# Fitting a minibinder to an archaeal PadR regulator

The surface covered on this target, a DNA-binding transcriptional regulator of the PadR family from Archaea, runs from a helical face across two short strands to the loop that joins them. The helical face offers histidine, glycine, tyrosine, proline and aspartate side by side, while the strands and loop are rich in lysine and arginine. A helical minibinder of 91 residues lies across both regions.

Target sequence: MYDLTKFQRDILYVIAGQDEPHGLAIKDELEEYYENEIHHGRLYPNLDEVVDKGLVEKGKVDRRTNYYTITARGQRELEARREWEDQYVGELLSSTE

Starting binder: GRRVLSEGELEREIRRFRRNPYSYYDLIYDILKFEKEAGLYYGLYPYYIYFSSFDRAFAYVIDLLRRNPREFIRRLFERHEEYERYLRRRQ

The predicted pose of the binder on its target:
Amino acid sequence: MYDLTKFQRDILYVIAGQDEPHGLAIKDELEEYYENEIHHGRLYPNLDEVVDKGLVEKGKVDRRTNYYTITARGQRELEARREWEDQYVGELLSSTE
Amino acid sequence: GRRVLSEGELEREIRRFRRNPYSYYDLIYDILKFEKEAGLYYGLYPYYIYFSSFDRAFAYVIDLLRRNPREFIRRLFERHEEYERYLRRRQ
């Protein structure tokens, strides 16, 4: 079982919610969510770590730009997190599926 | 120019860098990581270690690119070809 930090989990959500984002797109989305600057020296090592764990696949748009996409394993990690969350707050937060 | 980038390609890359230096951050990170993992002690790798953080290394590389974009953009793309060869050998 992978041992993700809060930041790495947020990275997974952003990647899963966007269509094959590049690093700058992920950075911008996290900065909007946190309402604070995300340094590239924090972002890129954490992106690489979730890639190394098999949760995200890293590909190339061109020689300068990478894209990232959630793997089947990464999707399962997010599903498990959502189920765990729903166990505690499901009734409180939602009357839908 | 060099076979990695034609002269036209290099001029387009210089303009792209000048318009938005952040468009190079993925490439810079990949090269810094490659140099560290492969134990390459020339090129961009010494600057990463010297500054002890990716943020400082990125800023330093961006400064090099601003001062002499023709030389350092060429060097980045040449190193990227080495990186791709390195990855293929690991498959």

None of these binders has been made or assayed, so every structure and every effect on binding is a prediction. Each variant is built on and compared with the template, meaning the best design up to that point. Swaps always refer to the binder.

## The first helix and the arginine loop

With Glu9Lys/Glu13Asp/Arg16Gln, computed binding goes down sharply. In the template, the binder's Glu9 lies at the fringe of the target's Arg63, Glu13 forms a salt bridge with the target's Arg64, and Arg16 rests against that same arginine despite their like charges. The model finds no reliable placement for the variant. Putting lysine near an arginine and shortening the bridging acid could both hurt, but the swaps cannot be judged separately.

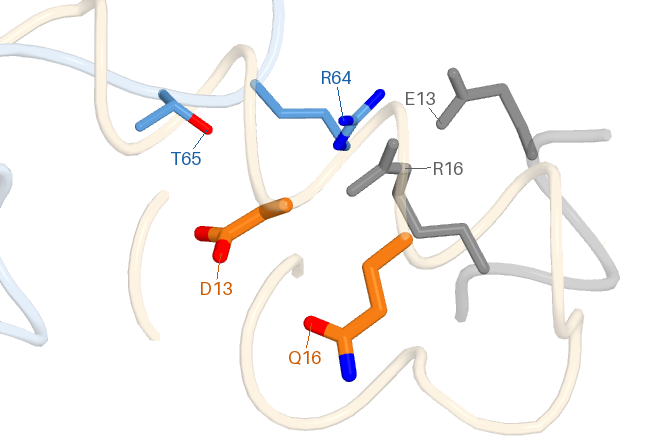
Arg16Gln and Glu13Asp near the target's Arg64 and Thr65, with the variant laid onto the template's pose; old side chains are gray, new ones orange and target residues blue. In every panel, a dashed line is a polar contact in that particular model; the description keeps to bonds found in a majority of the models.

Glu13Tyr on its own lowers predicted affinity. Tyrosine can stack against an arginine, but it has no negative charge to replace the salt bridge with the target's Arg64. The variant's position on the target is again uncertain, which suggests that this charge pair helps to locate the binder.

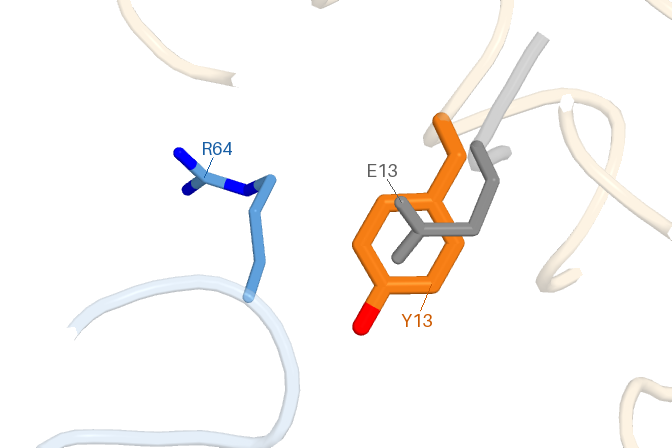
Glu13Tyr beside the target's Arg64.

## The helical face and its border with the strands

The pair Tyr29Trp/His80Phe makes the design more likely to bind, by the model. Like the tyrosine before it, Trp29 on the binder's second helix lies over the target's Tyr44, Pro45 and Asp48, and it adds a hydrogen bond to that aspartate. On the fifth helix, Phe80 gives up the histidine's hydrogen bond to the target's Lys60 and instead leans on both that lysine and Arg63, whose long hydrocarbon stems can accommodate a nonpolar ring. Either swap may supply the gain, and both enter the template.

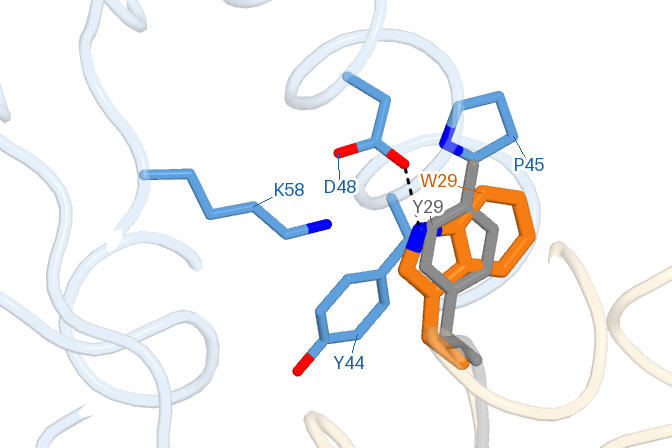
Tyr29Trp with the target's Tyr44, Pro45, Asp48 and Lys58.

Tyr25Leu raises predicted affinity and is also carried forward. Leucine touches the same target residues as tyrosine, His40 and Tyr44, but its neighbours rearrange. The binder's Phe54 and Asp55 now reach the target's His40 as Phe58 leaves it, while binder Tyr22 and Trp29 lose packing against target Leu24 and Asp48, respectively. A compact aliphatic side chain may simply fit here better than a long, rigid phenol.

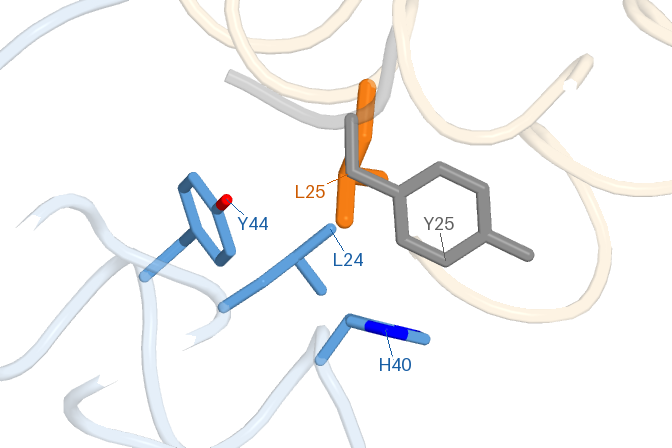
Tyr25Leu with the target's Leu24, His40 and Tyr44.

## The second helix along the strands and loop

When Glu13Met/Asp26Tyr/Leu27Met is introduced, the design becomes much less likely to bind, by the model, and no dependable complex emerges. Besides removing the Glu13 salt bridge, it replaces Asp26, which hydrogen-bonds to the target's Tyr44 and to the backbone of its Asn66. The binder's Leu27 lies against the target's Arg64 and pairs with it through the backbone, a bond methionine could in principle keep. Loss of the acids is the likelier cause, though this variant does not separate the swaps.

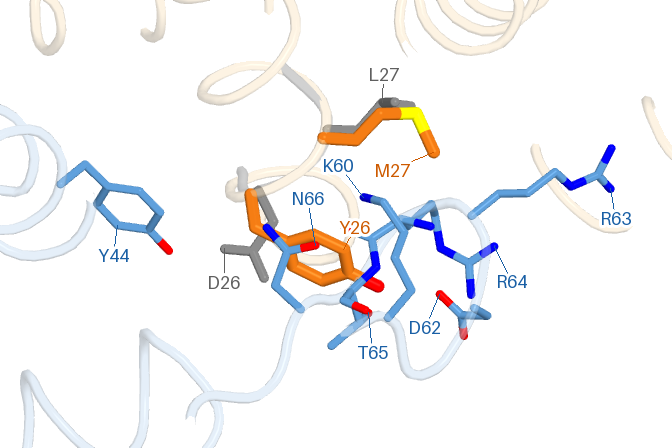
Asp26Tyr and Leu27Met laid onto the template's pose, near the target's Tyr44, Lys60, Arg64, Thr65 and Asn66.

Computed binding goes down with Ser23Glu. The serine only grazes the target's Arg64 and Thr65, whereas glutamate forms a salt bridge with Arg64. That looks favourable, so the contacts do not explain the result. One possibility is that the new acid competes with the binder's Glu13 for the same arginine.

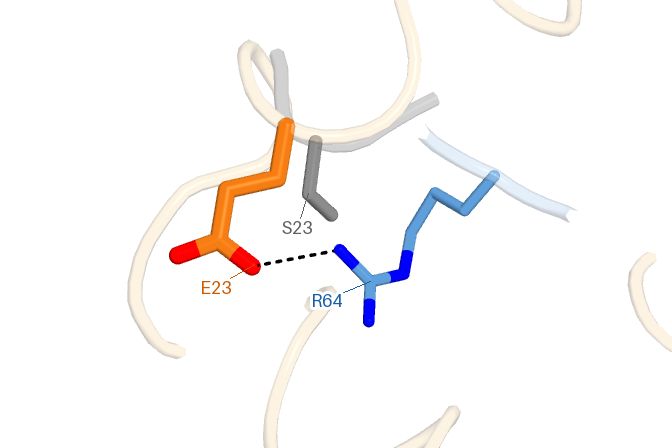
Ser23Glu beside the target's Arg64.

Asp30Glu/Phe54Ile leaves predicted affinity about where it was, and the template is kept. The longer acid retains the salt bridge to the target's Lys58 and the hydrogen bond to its Asn66, but loses Lys60 and sits near the like-charged Asp48. On the binder's fourth helix, Ile54 keeps contact with the target's Gly41 and lets go of His40. Both swaps may be tolerated, or their effects may cancel.

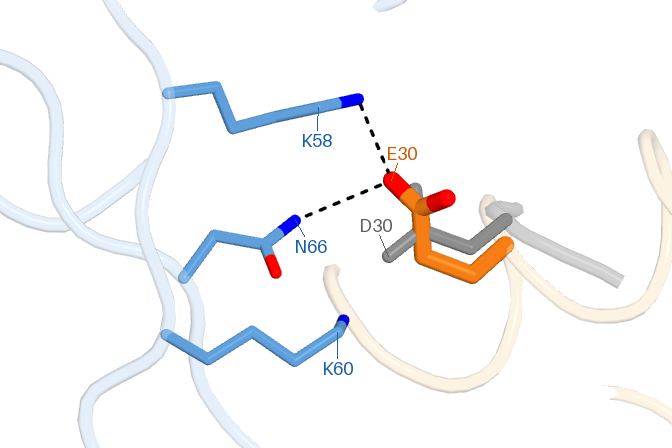
Asp30Glu with the target's Lys58, Lys60 and Asn66.

Asp26Arg sends computed binding steeply down and leaves the model unsure where the binder sits. The aspartate fits against the target's Tyr44, Thr65 and Asn66, where its short carboxylate can accept hydrogen bonds. Arginine is much longer, donates hydrogen bonds instead, and brings positive charge to an already basic region. As a lone swap, it points to Asp26 as an anchor.

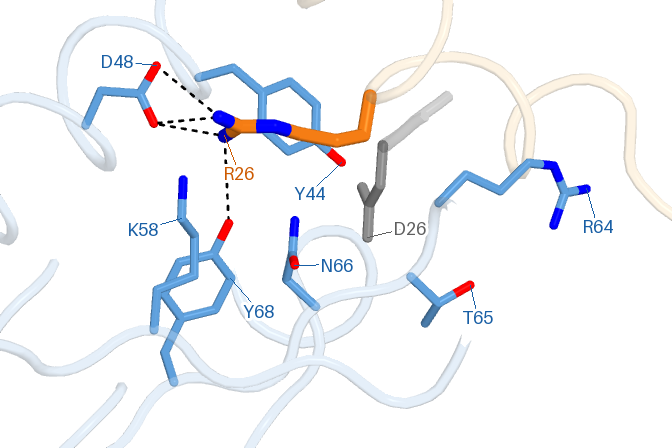
Asp26Arg among the target's Tyr44, Asp48, Arg64, Thr65 and Asn66.

## The arginine loop and the tyrosine–proline patch

For Glu13Gly, predicted affinity is far lower, and the docking cannot be trusted. Glycine removes both the charge and the side-chain surface that meet the target's Arg64. It is also a poor helix former, so loosening of the binder's first helix may add to the damage.

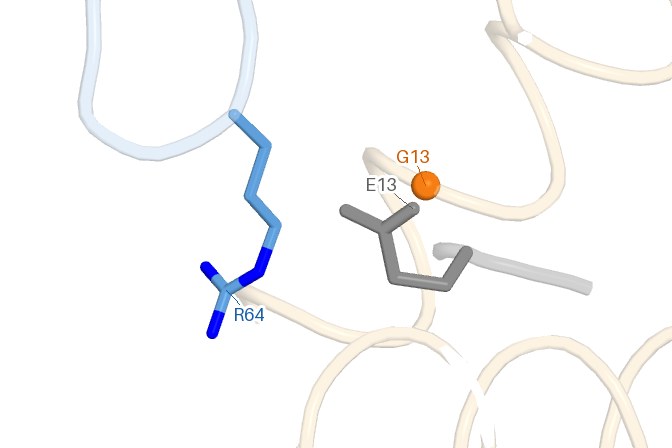
Glu13Gly beside the target's Arg64.

The Glu9Gln/Trp29Tyr variant is less likely to bind, by the model. Glutamine loses the faint contact that Glu9 makes with the target's Arg63. Tyr29 still hydrogen-bonds to the target's Asp48 and lies against its Tyr44, but no longer covers Pro45. The hydrogen bond is therefore not unique to tryptophan, whose advantage may be its broader ring, although the lost charge at position 9 could also account for the decline.

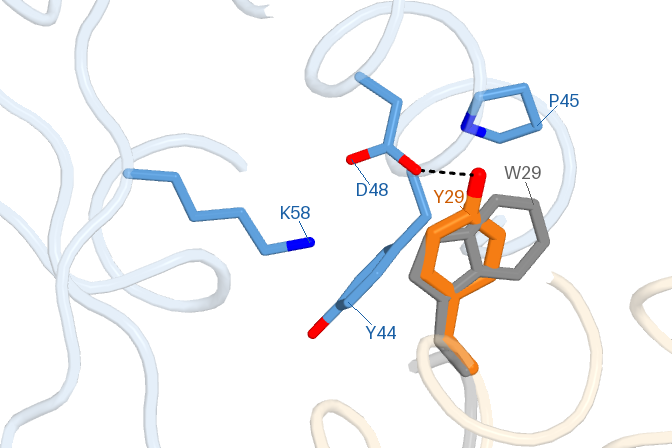
Trp29Tyr with the target's Tyr44, Pro45, Asp48 and Lys58.

Under Glu13Phe/Arg16Gln, computed binding drops a long way. Phe13 still rests on the target's Arg64 but cannot form a salt bridge, and Gln16 replaces a like-charge encounter with a hydrogen bond to that arginine. The binder's Glu9 gains a salt bridge with the target's Arg63, while Phe80 loses contact with it. The new polar contacts seem not to compensate, in keeping with the decline in every variant that replaces Glu13.

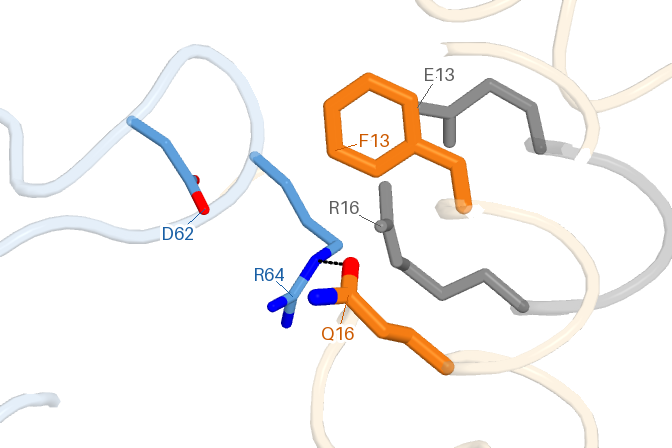
Arg16Gln and Glu13Phe near the target's Asp62 and Arg64.

## The loop edge and the histidine–glycine patch

Arg16Val/Ser23Glu/Phe54Leu brings a large rise in predicted affinity and becomes the template. Val16 hardly reaches the target's Arg64, and it removes a positive charge from beside that residue. Glu23 only skims the target's His22, Leu24 and Arg64, without the salt bridge it formed earlier. Leu54 moves off the target's His40 to cover Gly41 and Pro45, a small, nonpolar patch that suits an aliphatic side chain.

Elsewhere, the binder's Glu9 and the backbone of Val4 engage the target's Arg63, and binder Tyr22 regains target Leu24. Relief of repulsion and a better fit at position 54 are both plausible contributors, but neither is isolated. Since Ser23Glu was unfavourable alone, it may depend on its companions or merely be carried along by them.

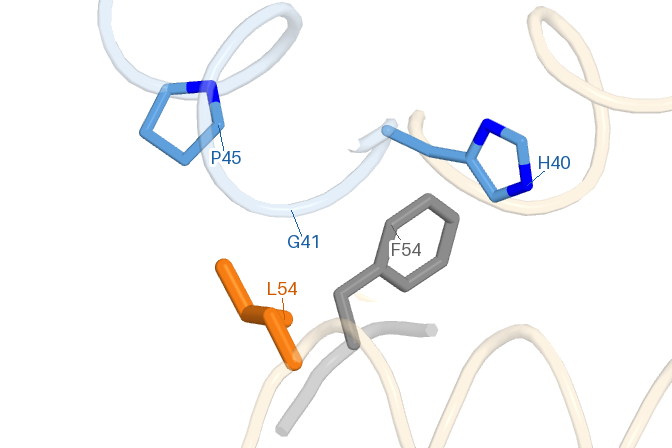
Phe54Leu with the target's His40, Gly41 and Pro45.

With Val16Ile/Leu25Thr/Phe58Leu, the design is far less likely to bind, by the model. Ile16 makes fuller contact with the target's Arg64, and the smaller, more polar Thr25 still meets its His40 and Tyr44. Leu58, however, reaches only His40, where phenylalanine also spanned the target's Gly41 and Tyr44. The binder's Asp26 also loses hydrogen bonds involving backbone atoms, to the target's Gly23 and Tyr44. Shrinking two side chains over one patch may leave it underfilled and unsettle the nearby anchor.

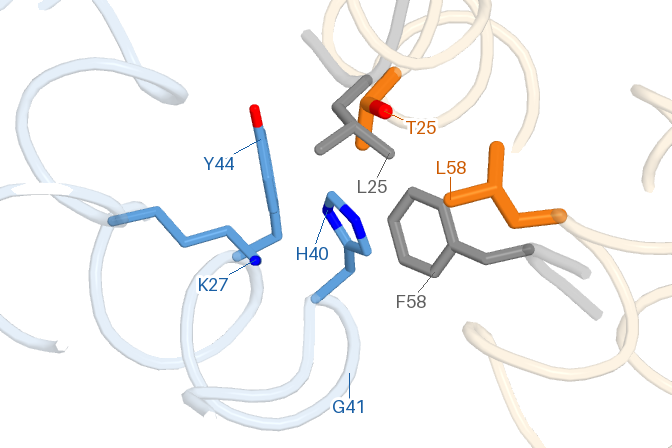
Leu25Thr and Phe58Leu with the target's Lys27, His40, Gly41 and Tyr44.

Leu25Tyr, a return to the starting residue, makes predicted affinity much lower. The target partners are still His40 and Tyr44, and the binder's Glu23 gains a salt bridge with the target's Arg64, so the contacts say little about the cause. Yet leucine outperforms tyrosine as a single swap in two different backgrounds, which suggests a real preference of shape.

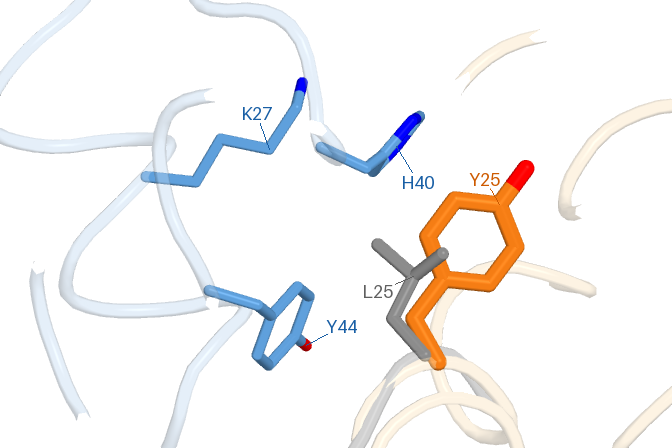
Leu25Tyr with the target's Lys27, His40 and Tyr44.

## The two flanks of the interface

Phe80Val takes computed binding down. Phenylalanine lies against the target's Lys60 and Arg63, while valine only brushes the arginine. Nonpolar character alone seems insufficient here, and the side chain probably needs a ring's reach to span both residues.

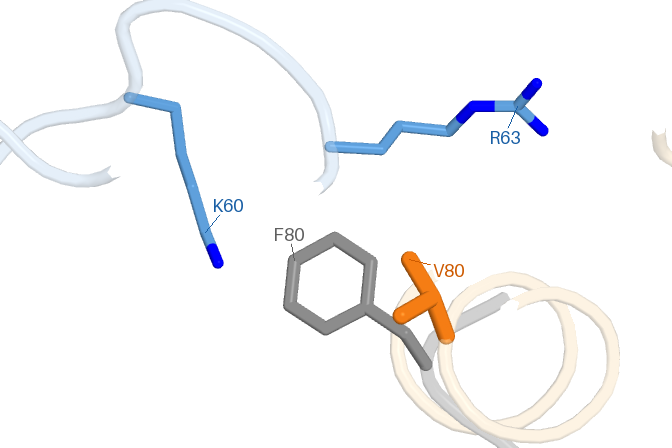
Phe80Val with the target's Lys60 and Arg63.

Combining Leu25Tyr/Trp29Tyr yields lower predicted affinity. Tyr25 keeps the target's His40 and Tyr44 as partners, and Tyr29 again retains the hydrogen bond to the target's Asp48 while losing Pro45. The binder's Asp26 and Asp55 lose hydrogen bonds to the target backbone at Gly23 and His40, respectively, hinting at a less snug fit. The decline is milder than for Leu25Tyr alone, so these swaps do not behave as separate penalties that add up.

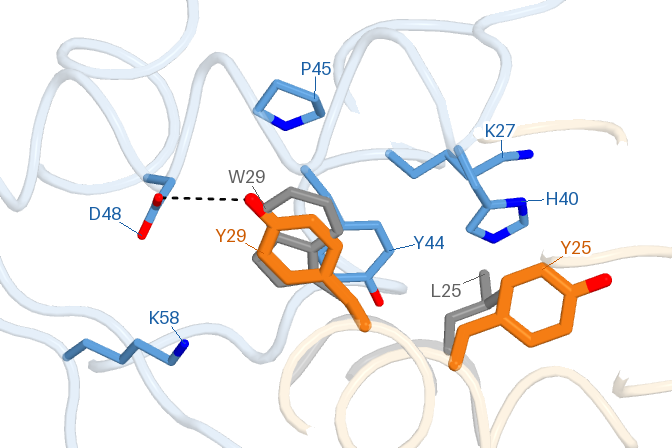
Trp29Tyr and Leu25Tyr with the target's His40, Tyr44, Pro45 and Asp48.

By the model, Glu23Ser/Asp55Asn/Phe80Tyr is less likely to bind. Ser23 remains peripheral, and Tyr80 preserves contact with the target's Lys60 and Arg63. Asn55 stays beside the target's His39 and hydrogen-bonds to the backbone of Gly41, but loses the aspartate's bond to the backbone of His40. A carboxylate is better suited than an amide to accepting from neighbouring backbone groups. That may explain the result, as may the removal of negative charge facing a basic surface.

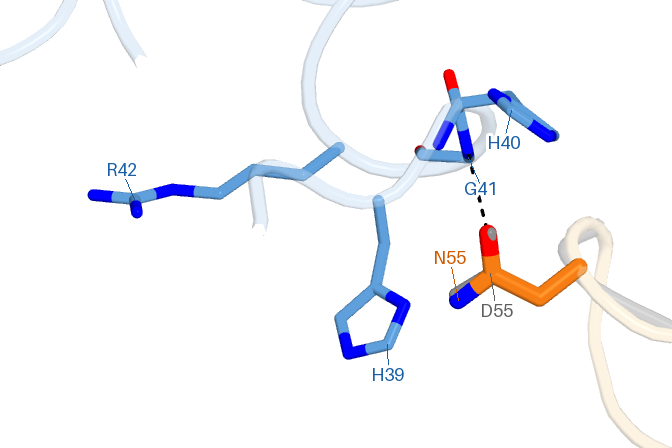
Asp55Asn with the target's His39, His40, Gly41 and Arg42.

After Tyr22Arg, computed binding falls heavily, and the model cannot settle on a bound arrangement. The tyrosine lies against the target's Leu24 and His40 at the start of the binder's second helix. Arginine probably covers them less well than an aromatic ring does, and it may be repelled by the target's nearby Lys27.

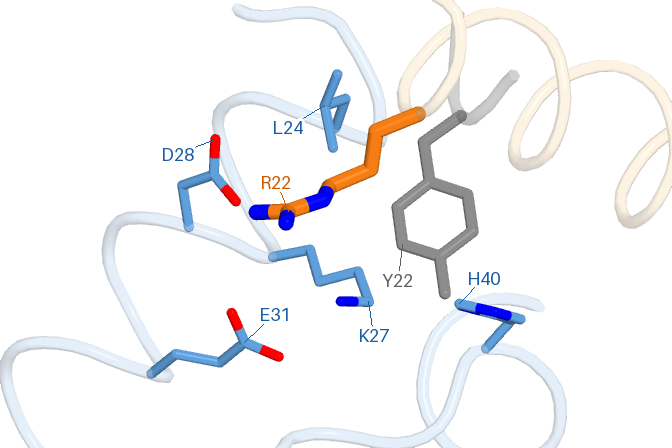
Tyr22Arg laid onto the template's pose, near the target's Leu24, Lys27, Asp28, Glu31 and His40.

## The complex as a whole

The best design carries Arg16Val/Ser23Glu/Tyr25Leu/Tyr29Trp/Phe54Leu/His80Phe. Its predicted affinity is far higher than that of the starting binder, and its interface is modelled with confidence.

Best design: GRRVLSEGELEREIRVFRRNPYEYLDLIWDILKFEKEAGLYYGLYPYYIYFSSLDRAFAYVIDLLRRNPREFIRRLFERFEEYERYLRRRQ

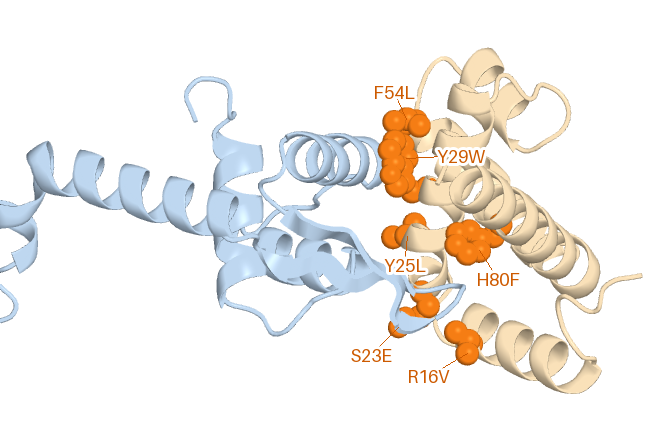
The whole complex, with the target pale blue, the binder pale orange and the side chains that differ from the start shown as orange spheres.

## What this target asks of a binder

The predictions favor precisely placed acids. The clearest cases are the binder's Glu13, paired with the target's Arg64, and its Asp26, hydrogen-bonded to the target's Tyr44 and the backbone of Gly23 and Asn66. With less direct evidence, they also favor Asp55 against the target's His40–Gly41 backbone and an acid at position 30 facing the target's Lys58.

Around these, they favor side chains of well-matched size: leucine at binder position 25 against the target's His40 and Tyr44, tyrosine at 22 over its Leu24 and His40, and phenylalanine at 80 across its Lys60 and Arg63. The binder's Trp29, Leu54 and Phe58 complete the cover of the helical face, and Val16 avoids a like charge beside the target's Arg64, though these four are tested only alongside other swaps.

The changes to avoid are replacement of Glu13 or Asp26, arginine at 22, tyrosine at 25 and a small side chain at 80. An extra salt bridge is no guarantee of progress, since every variant in which the binder's Glu23 pairs with the target's Arg64 has lower predicted affinity than its template.